Interviewer: The target is glutathione peroxidase: MLARLAGIGSALGLLSTTARAMSSRTIYDYSAKDVDGKDVSLSKYKGYAVIIVNVASECGFTKSNYTQLKEVLEKYRDSGLRIAAFPCNQFGGQEPGCELDIKEFVTKKYEFEPDLYGKVEVNGNNAHPLYKFLKEEQGGTITNAIKWNFTKFLVDRDGHVVKRYSPQTQPKDMVKDIETILNGAKV

The starting minibinder is: QFLVDDLADYFFIFFLLLEILGIKPSPKQNGEIEEEIMEFYKEHPEGITAEQFAKFQEDLIKKL

Folding the sequences together gives this model.
Amino acid sequence: MLARLAGIGSALGLLSTTARAMSSRTIYDYSAKDVDGKDVSLSKYKGYAVIIVNVASECGFTKSNYTQLKEVLEKYRDSGLRIAAFPCNQFGGQEPGCELDIKEFVTKKYEFEPDLYGKVEVNGNNAHPLYKFLKEEQGGTITNAIKWNFTKFLVDRDGHVVKRYSPQTQPKDMVKDIETILNGAKV
Amino acid sequence: QFLVDDLADYFFIFFLLLEILGIKPSPKQNGEIEEEIMEFYKEHPEGITAEQFAKFQEDLIKKL
């Protein structure tokens, strides 16, 4: 009897472990419109580490984040880093412009060339499916909702969302985690 | 004993409160709110209690 109960317990433990291992949910199942309105499959990021970040032009965090994201991208692009930036007006109305204005602001003022996407919602019933997925994979404190501009998610080379960073975390402070992924280790 | 210690939670909870109260700040007011929240957060690096946060929120709303 005890050996059979232990066998049942082991099988349940194995099923739990197998369920987690069989969860292959990645960003590659999603698509989004880029800033020019073109549909882009996120499977383009296969093999790359990716920072996914919701952005705004009129936030107090904008200057530091764009300056540092530019520096991080320039340092690691050739090693396999990409940055997917998603404009979002849901936090303080701080991204009011159209996609053309946003694109010009990012490229001209900051000389920053991320993969820039079209404006999206990140919370609520109309949240982009990618952001519903990101929040499921990496929750926040108190709630899983995106809480402000410049929330970051780090994605490994296999498309798995491995970490979420609050807006206060500077891009330069993500570098150790980025290098860990680029060197083939787990974060 | 739970402290509110994440800056993102300060923004999220305050703007949620404004939505519940039907207050829609202007773009200038949103910038001022952002500065006030950041200053308050810097003054309390260990975090604050819910009561302290509620008092801060009440005082900030009065400035609007």
């Amino acid at each position: 009897m005890l050996a059979r109960l232990a066998g049942i317990g082991s099988a349940l433990g194995l099923l739990s472990t197998t369920a987690r291992a069989m969860s292959s949910r990645t960003i590659y199942d999603y698509s989004a419109k880029d800033v020019d309105g073109k549909d882009v499959s996120l499977s383009k990021y296969k093999g790359y580490a990716v920072i996914i970040v919701n952005v705004a032009s009129e936030c107090g965090f904008t200057k530091s984040n764009y300056t540092q994201l530019k520096e991080v991208l320039e340092k690691y692009r050739d090693s396999g880093l990409r940055i997917a930036a998603f404009p979002c007006n849901q936090f303080g109305g701080q991204e009011p412009g159209c996609e053309l204005d946003i694109k010009e602001f990012v490229t001209k003022k900051y000389e920053f060339e991320p993969d820039l996407y079209g404006k999206v919602e990140v919370n609520g019933n109309n949240a982009h499916p990618l952001y519903k997925f990101l929040k499921e994979e990496q929750g926040g404190t108190i709630t899983n909702a995106i809480k402000w501009n410049f929330t970051k998610f780090l994605v490994d080379r296999d498309g798995h969302v491995v970490k979420r960073y609050s807006p206060q975390t500077q891009p330069k402070d993500m570098v150790k985690d980025i290098e860990t992924i680029l060197n083939g280790a787990k974060v | 004993q739970f402290l509110v210690d994440d800056l993102a939670d300060y923004f999220f909870i305050f703007f949620l409160l404004l939505e519940i109260l039907g207050i829609k700040p202007s773009p200038k007011q949103n910038g001022e709110i952002e500065e006030e929240i950041m200053e308050f957060y810097k003054e309390h690096p260990e975090g604050i209690t819910a009561e302290q946060f509620a008092k801060f929120q009440e005082d900030l709303i009065k400035k609007l």

Designer: All structures and outcomes here are computational predictions for the binding interface, not measurements.

Interviewer: Hypothetically, would the binder mutations Asp6Leu, Ala8Arg and Phe11Tyr make binding worse or better?

Designer: Worse, in the prediction, with no reliable pose. Leucine cannot make Asp6's side-chain hydrogen bond to target Thr141, and Phe11Tyr adds a hydroxyl near target Phe61 and Trp148. Ala8 lies against target Lys147 and Pro167, where arginine may bring crowding and charge repulsion.

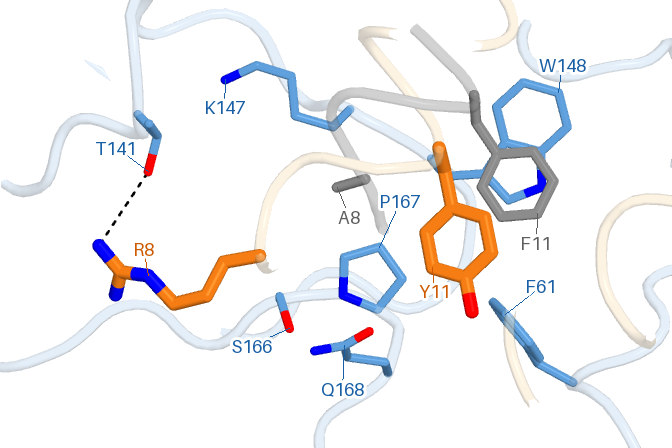
Phe11Tyr and Ala8Arg near target Phe61, Lys147 and Trp148, with old side chains gray, new ones orange and target residues blue. In every panel, a dashed line is a polar contact in that particular model; some don't hold up in repeat predictions, and the text doesn't count them.

Interviewer: In the model, do Asp6Thr, Asp9Gln and Phe15Val tighten or loosen the starting complex?

Designer: They loosen the modelled complex and leave its geometry uncertain. In the binder's first helix, Asp9 forms a salt bridge with target Lys147, which neutral glutamine cannot keep. Valine may also fall short of target Trp148, where Phe15 rests.

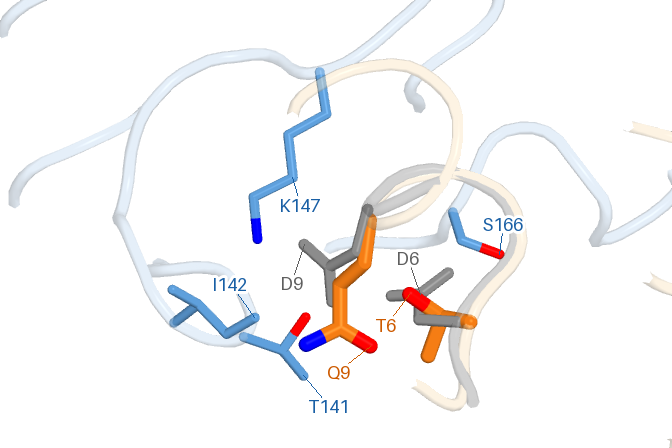
Asp9Gln and Asp6Thr overlaid on the earlier pose, near target Thr141 and Lys147.

Interviewer: Sort Asp9Thr, Phe12Trp and Glu34Leu together: stronger binder, weaker binder, or no change.

Designer: A weaker predicted binder, without a dependable placement. Both acids have polar partners to lose: Asp9 bonds to target Thr141 and Lys147, and Glu34, in the second helix, to target Gln94 and the Gly60 backbone. The larger ring at position 12 could contribute too.

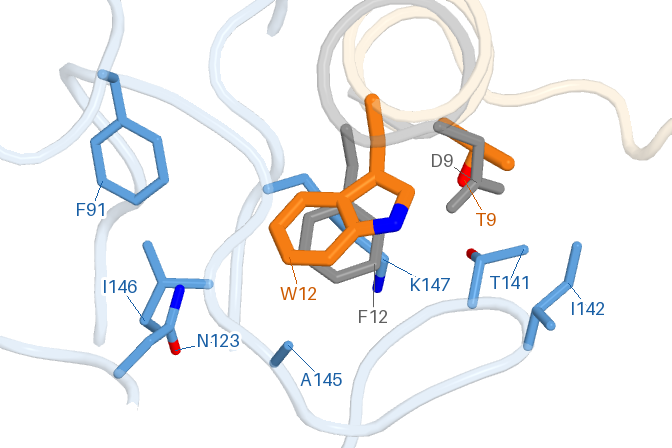
Phe12Trp and Asp9Thr near target Thr141, Ala145 and Lys147.

Interviewer: Judge Leu7Phe with Glu34Met: does binding drop?

Designer: Yes, predicted binding drops, and the new contacts are uncertain. Methionine has roughly glutamate's reach but lacks its hydrogen-bonding carboxylate. Phenylalanine may also fit less well than Leu7 against target Phe61 and Gln168.

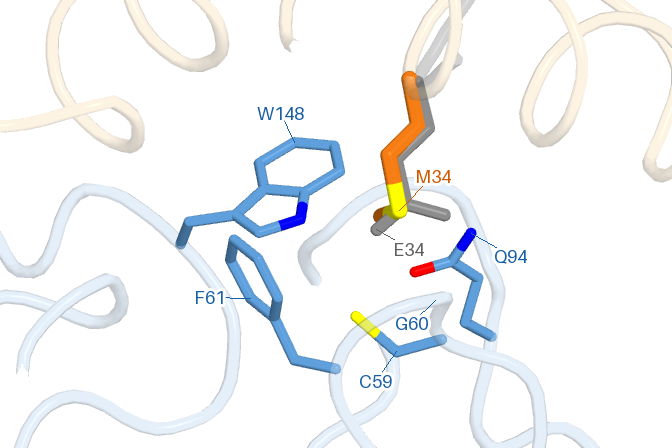
Glu34Met overlaid on the earlier pose, near target Cys59, Gly60 and Gln94.

Interviewer: Summarise the consequence of Ala8Trp, Phe12Trp and Phe15Val.

Designer: Reduced predicted binding, with no settled pose. Binder Ala8 and Phe12 both touch target Lys147, so two tryptophans might overcrowd that patch, while valine offers target Trp148 less surface.

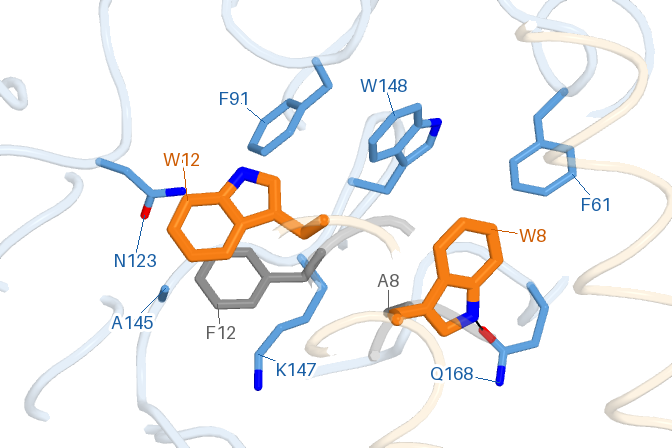
Ala8Trp and Phe12Trp near target Ala145, Lys147 and Trp148.

Interviewer: Would Leu7Phe, Phe12Trp and Glu34Ile make binding worse or better?

Designer: Worse, says the model, which cannot place this variant reliably. A third hydrophobic replacement for binder Glu34 suggests its hydrogen bonds matter, though each comes with other mutations.

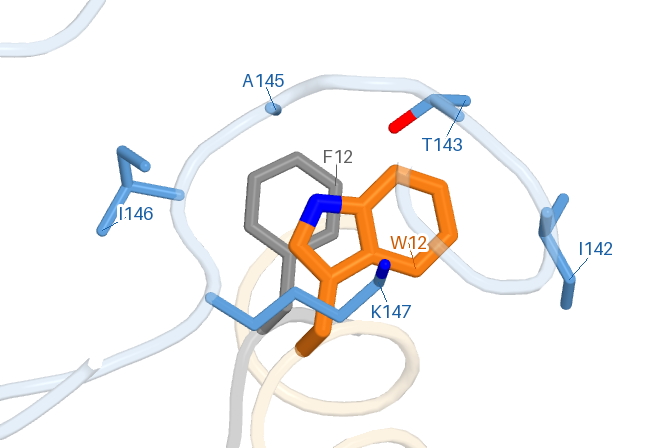
Phe12Trp near target Ile142, Ala145 and Lys147.

Interviewer: Do Asp6Lys, Phe12Leu and Phe15Tyr tighten or loosen the complex?

Designer: They loosen the predicted complex, so the starting sequence remains the best design so far. Without a trustworthy pose, I can only infer that lysine is unwelcome near target Lys147, or that leucine covers target Ala145 and Lys147 less well than Phe12.

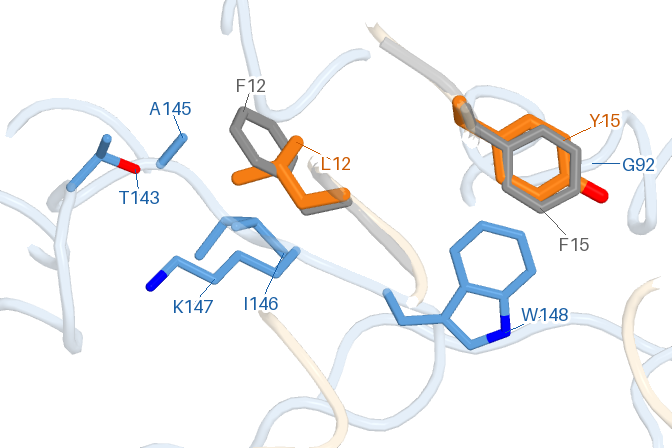
Phe12Leu and Phe15Tyr overlaid on the earlier pose, near target Ala145, Lys147 and Trp148.

Interviewer: Where do Phe11Leu, Phe12Tyr and Leu16Lys fall: stronger, weaker, or no change?

Designer: Stronger in the prediction, making this the best design so far. Leu11 keeps the contacts with target Phe61 and Trp148, Tyr12 keeps those with Ala145 and Lys147, and position 16 still has no steady partner. Elsewhere, binder Phe2 now meets target Ile142, and Glu34 meets target Trp148. The smaller leucine may let the helices settle better, but no single mutation can take the credit.

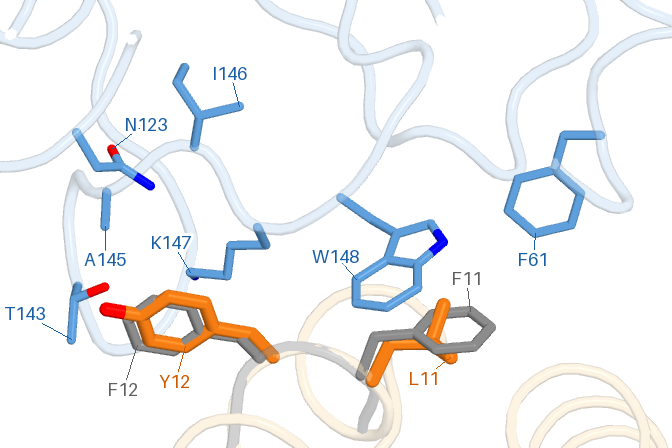
Phe12Tyr and Phe11Leu near target Phe61, Ala145, Lys147 and Trp148.

Interviewer: From that design, does binding drop with Asp6Glu, Tyr10Phe and Leu11Phe?

Designer: Yes, it drops in the model. Glu6 gains a salt bridge to target Lys147, Phe11 keeps leucine's partners, and position 10 has no lasting contact either way. But the binder shifts: Phe2, Leu7 and Tyr41 lose target Ile142, Phe61 and Gln168, respectively. Those losses may outweigh the new bridge.

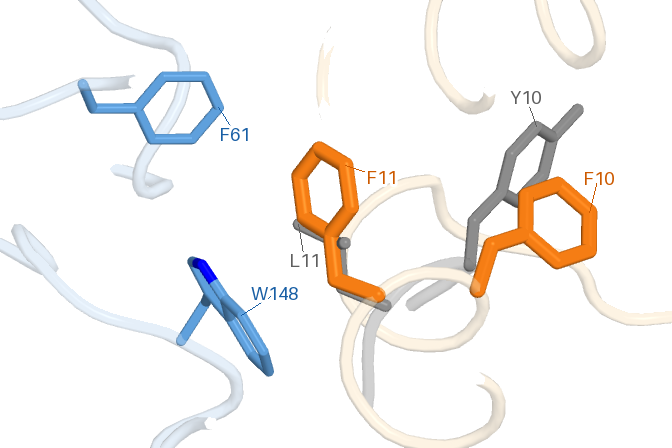
Leu11Phe and Tyr10Phe with target Phe61 and Trp148.

Interviewer: What is the binding consequence of Phe2Lys with Asp6Pro?

Designer: Reduced binding is predicted. In the binder's opening loop, Lys2 gives up the contact with target Ile142, and Pro6 finds no steady partner where aspartate only grazed the surface. Binder Asp5 gains hydrogen bonds to target Ser166 and Gln168, but Leu11 loses target Phe61. Again, new polar contacts seem not to repay lost packing.

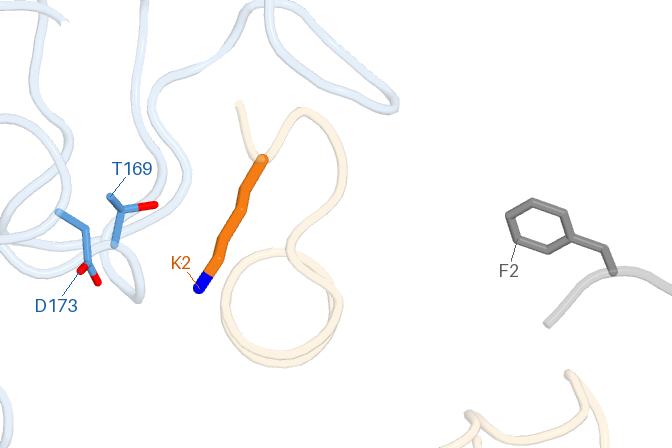
Phe2Lys with target Thr169 and Asp173, the old binder overlaid on the new pose.

Interviewer: Would Asp9Met, Leu11Ala and Tyr41Trp make binding worse or better?

Designer: Far worse, by prediction, with no credible pose. Methionine cannot reproduce Asp9's bonds to target Thr141 and Lys147. Alanine offers little to target Phe61 and Trp148, and tryptophan lacks the hydroxyl of Tyr41, which bonds to target Gln168. Any of these could matter.

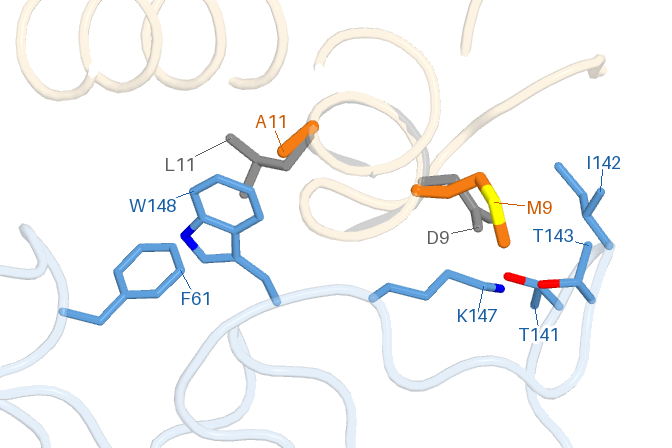
Asp9Met and Leu11Ala overlaid on the earlier pose, near target Phe61, Thr141, Lys147 and Trp148.

Interviewer: Does Leu7Phe with Asp9Thr tighten or loosen the complex?

Designer: It loosens the computed complex. Phe7 still touches target Phe61 and keeps its backbone bond to Gln168, but no longer packs against that glutamine, and binder Leu11 loses Phe61. Thr9 merely brushes target Thr141, Ile142 and Lys147. Losing aspartate's hydrogen bond and salt bridge is a plausible cause.

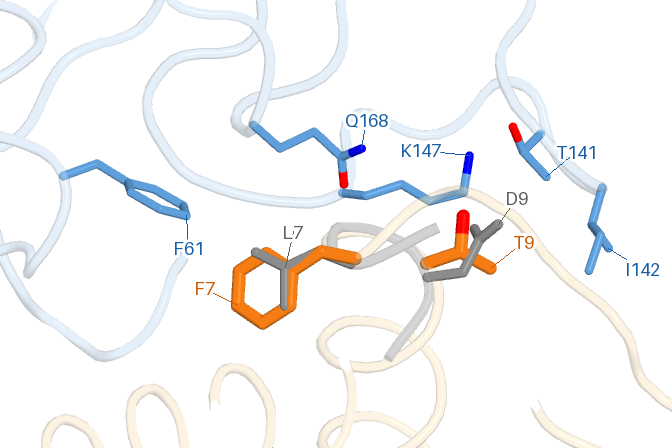
Asp9Thr and Leu7Phe near target Phe61, Thr141, Lys147 and Gln168.

Interviewer: Sort Phe15Met, Ser26Asp and Asn30Tyr: stronger, weaker, or no change.

Designer: A far stronger predicted binder, and now the best design so far. Flexible Met15 reaches target Phe91 as well as Trp148. Tyr30, in the second helix, gives up asparagine's hydrogen bond to the target Gly92 backbone but rests against both Gly92 and Trp148. Asp26, in a loop, only skims Gly92.

Binder Tyr12 also gains target Phe91, Pro27 meets target Gly93, and Asp6 bonds to target Ser166. Fuller burial of the target's aromatic patch probably helps, although the round doesn't separate the mutations.

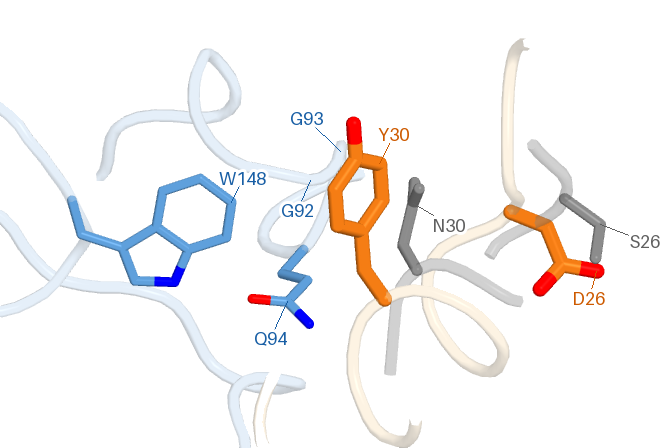
Asn30Tyr and Ser26Asp near target Gly92, Gly93, Gln94 and Trp148.

Interviewer: Add Val4Thr and Glu58Lys to that binder. Does binding drop?

Designer: No, predicted binding climbs, and both carry forward. Thr4, in the opening loop, settles against target Ile142, where valine had no steady contact. Binder position 58, in the third helix, stays off the interface. Meanwhile, Asp6 loses hydrogen bonds to target Thr141 and Gln168, and Leu7 loses target Phe61, so the contacts don't fully explain the gain.

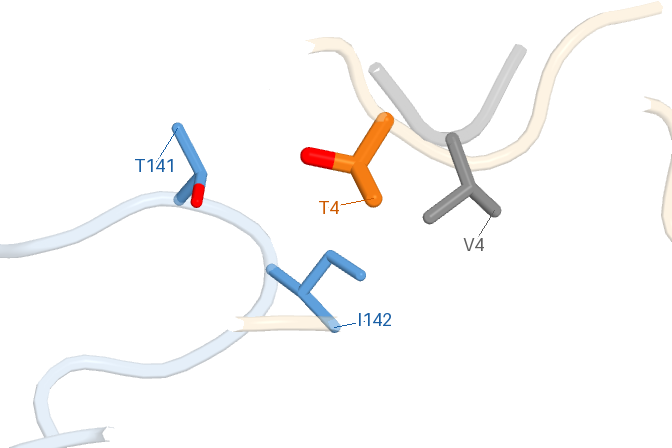
Val4Thr near target Thr141 and Ile142.

Interviewer: Summarise the effect of Leu7Tyr, Ala8Tyr and Leu11Ser on that design.

Designer: Greatly reduced binding in the model, and an unresolved pose. Serine probably forfeits Leu11's hydrophobic packing with target Phe61 and Trp148. The tyrosines may crowd the spot where Ala8 meets target Pro167 and Leu7's backbone bonds to target Gln168.

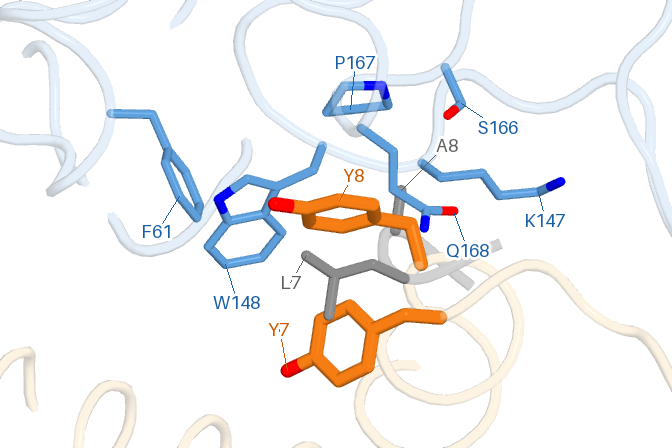
Ala8Tyr and Leu7Tyr near target Phe61, Pro167 and Gln168.

Interviewer: Would Asp6Glu, Leu7Glu and Tyr12Gln make binding worse or better?

Designer: Far worse, as computed, with no clear placement. Glutamine removes the ring lying against target Phe91, Ala145 and Lys147. The longer Glu6 might disturb the bond to target Ser166, and Glu7 puts charge in a hydrophobic position.

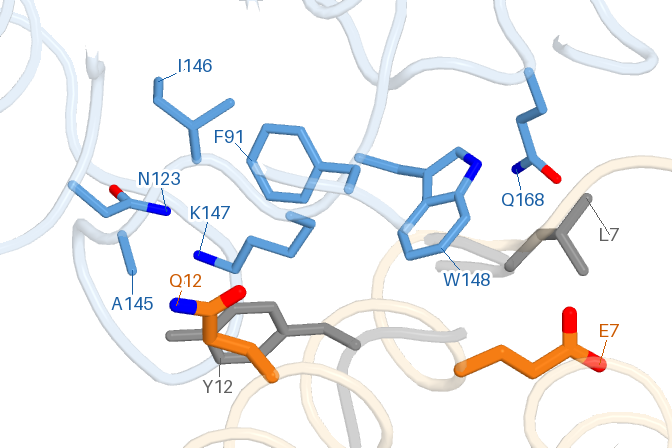
Tyr12Gln and Leu7Glu near target Phe91, Ala145, Lys147 and Gln168.

Interviewer: Do Ala8Asp, Leu11Phe and Glu34Gln tighten or loosen the complex?

Designer: They loosen the modelled complex greatly, leaving the new contacts unknown. Aspartate would bring charge against target Pro167, and phenylalanine more bulk against target Phe61 and Trp148. Glutamine could alter Glu34's hydrogen bonds to target Gly60, Gln94 and Trp148.

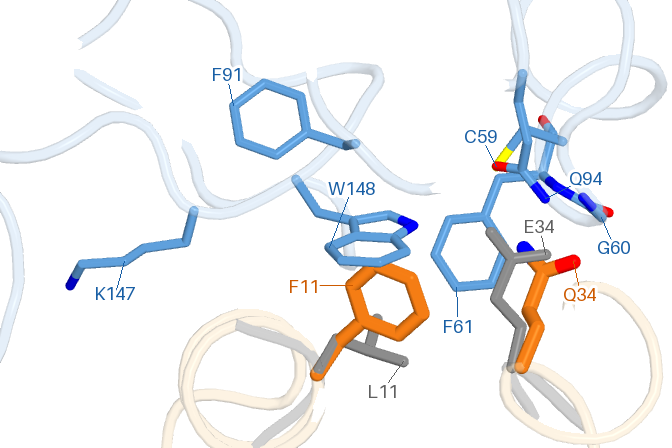
Glu34Gln and Leu11Phe overlaid on the earlier pose, near target Gly60, Phe61, Gln94 and Trp148.

Interviewer: And just Ala8Asp with Leu11Phe: stronger, weaker, or no change?

Designer: Far weaker in the prediction than the best design so far, again without a reliable pose. This pair is therefore damaging even with Glu34 intact. Burying a charge against target Pro167 is a plausible cause, but the larger Phe11 may share the blame.

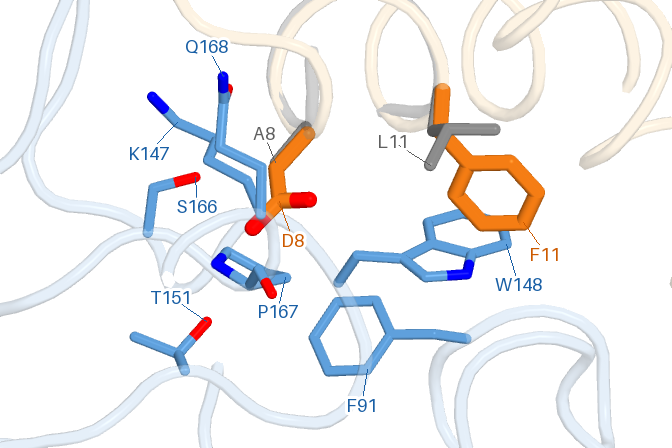
Ala8Asp and Leu11Phe overlaid on the earlier pose, near target Lys147, Trp148 and Pro167.

Interviewer: Which design comes out best overall?

Designer: The one carrying Val4Thr, Phe11Leu, Phe12Tyr, Phe15Met, Leu16Lys, Ser26Asp, Asn30Tyr and Glu58Lys. It is predicted to bind far better than the start, with a confidently modelled interface. Its sequence is: QFLTDDLADYLYIFMKLLEILGIKPDPKQYGEIEEEIMEFYKEHPEGITAEQFAKFQKDLIKKL

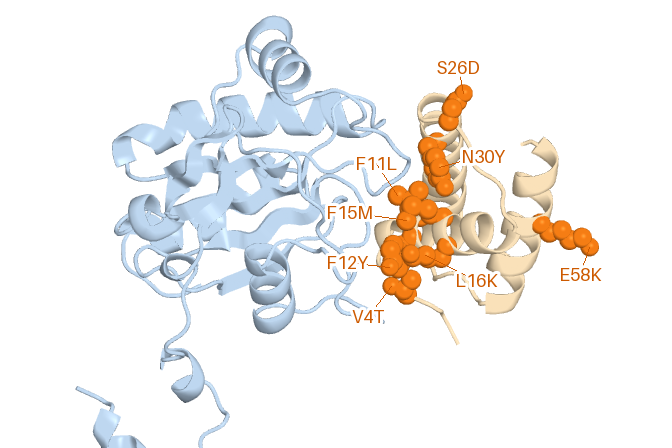
The final complex, with the target pale blue, the binder pale orange and side chains that differ from the start as orange spheres.

Interviewer: What does this target want from a binder?

Designer: The predictions favor hydrophobic cover for target Trp148, Phe61 and Phe91. The binder supplies it with leucine at 11, flexible methionine at 15, and tyrosine rings at 12 and 30. They also favor two acidic anchors: Asp9 for target Thr141 and Lys147, and Glu34 for target Gly60, Gln94 and Trp148. Around these, small Ala8 fits against target Pro167, Thr4 touches target Ile142, and Pro27 lies along target Gly93 and Gln94. Asp6 bonds to target Ser166, while Tyr41 and the Leu7 backbone bond to target Gln168.

The predictions disfavor variants that remove either anchor, put bulk or charge at 8, replace Leu11 with something tiny or aromatic, or lose the ring at 12. Because the mutations come in groups, each of these preferences remains an inference.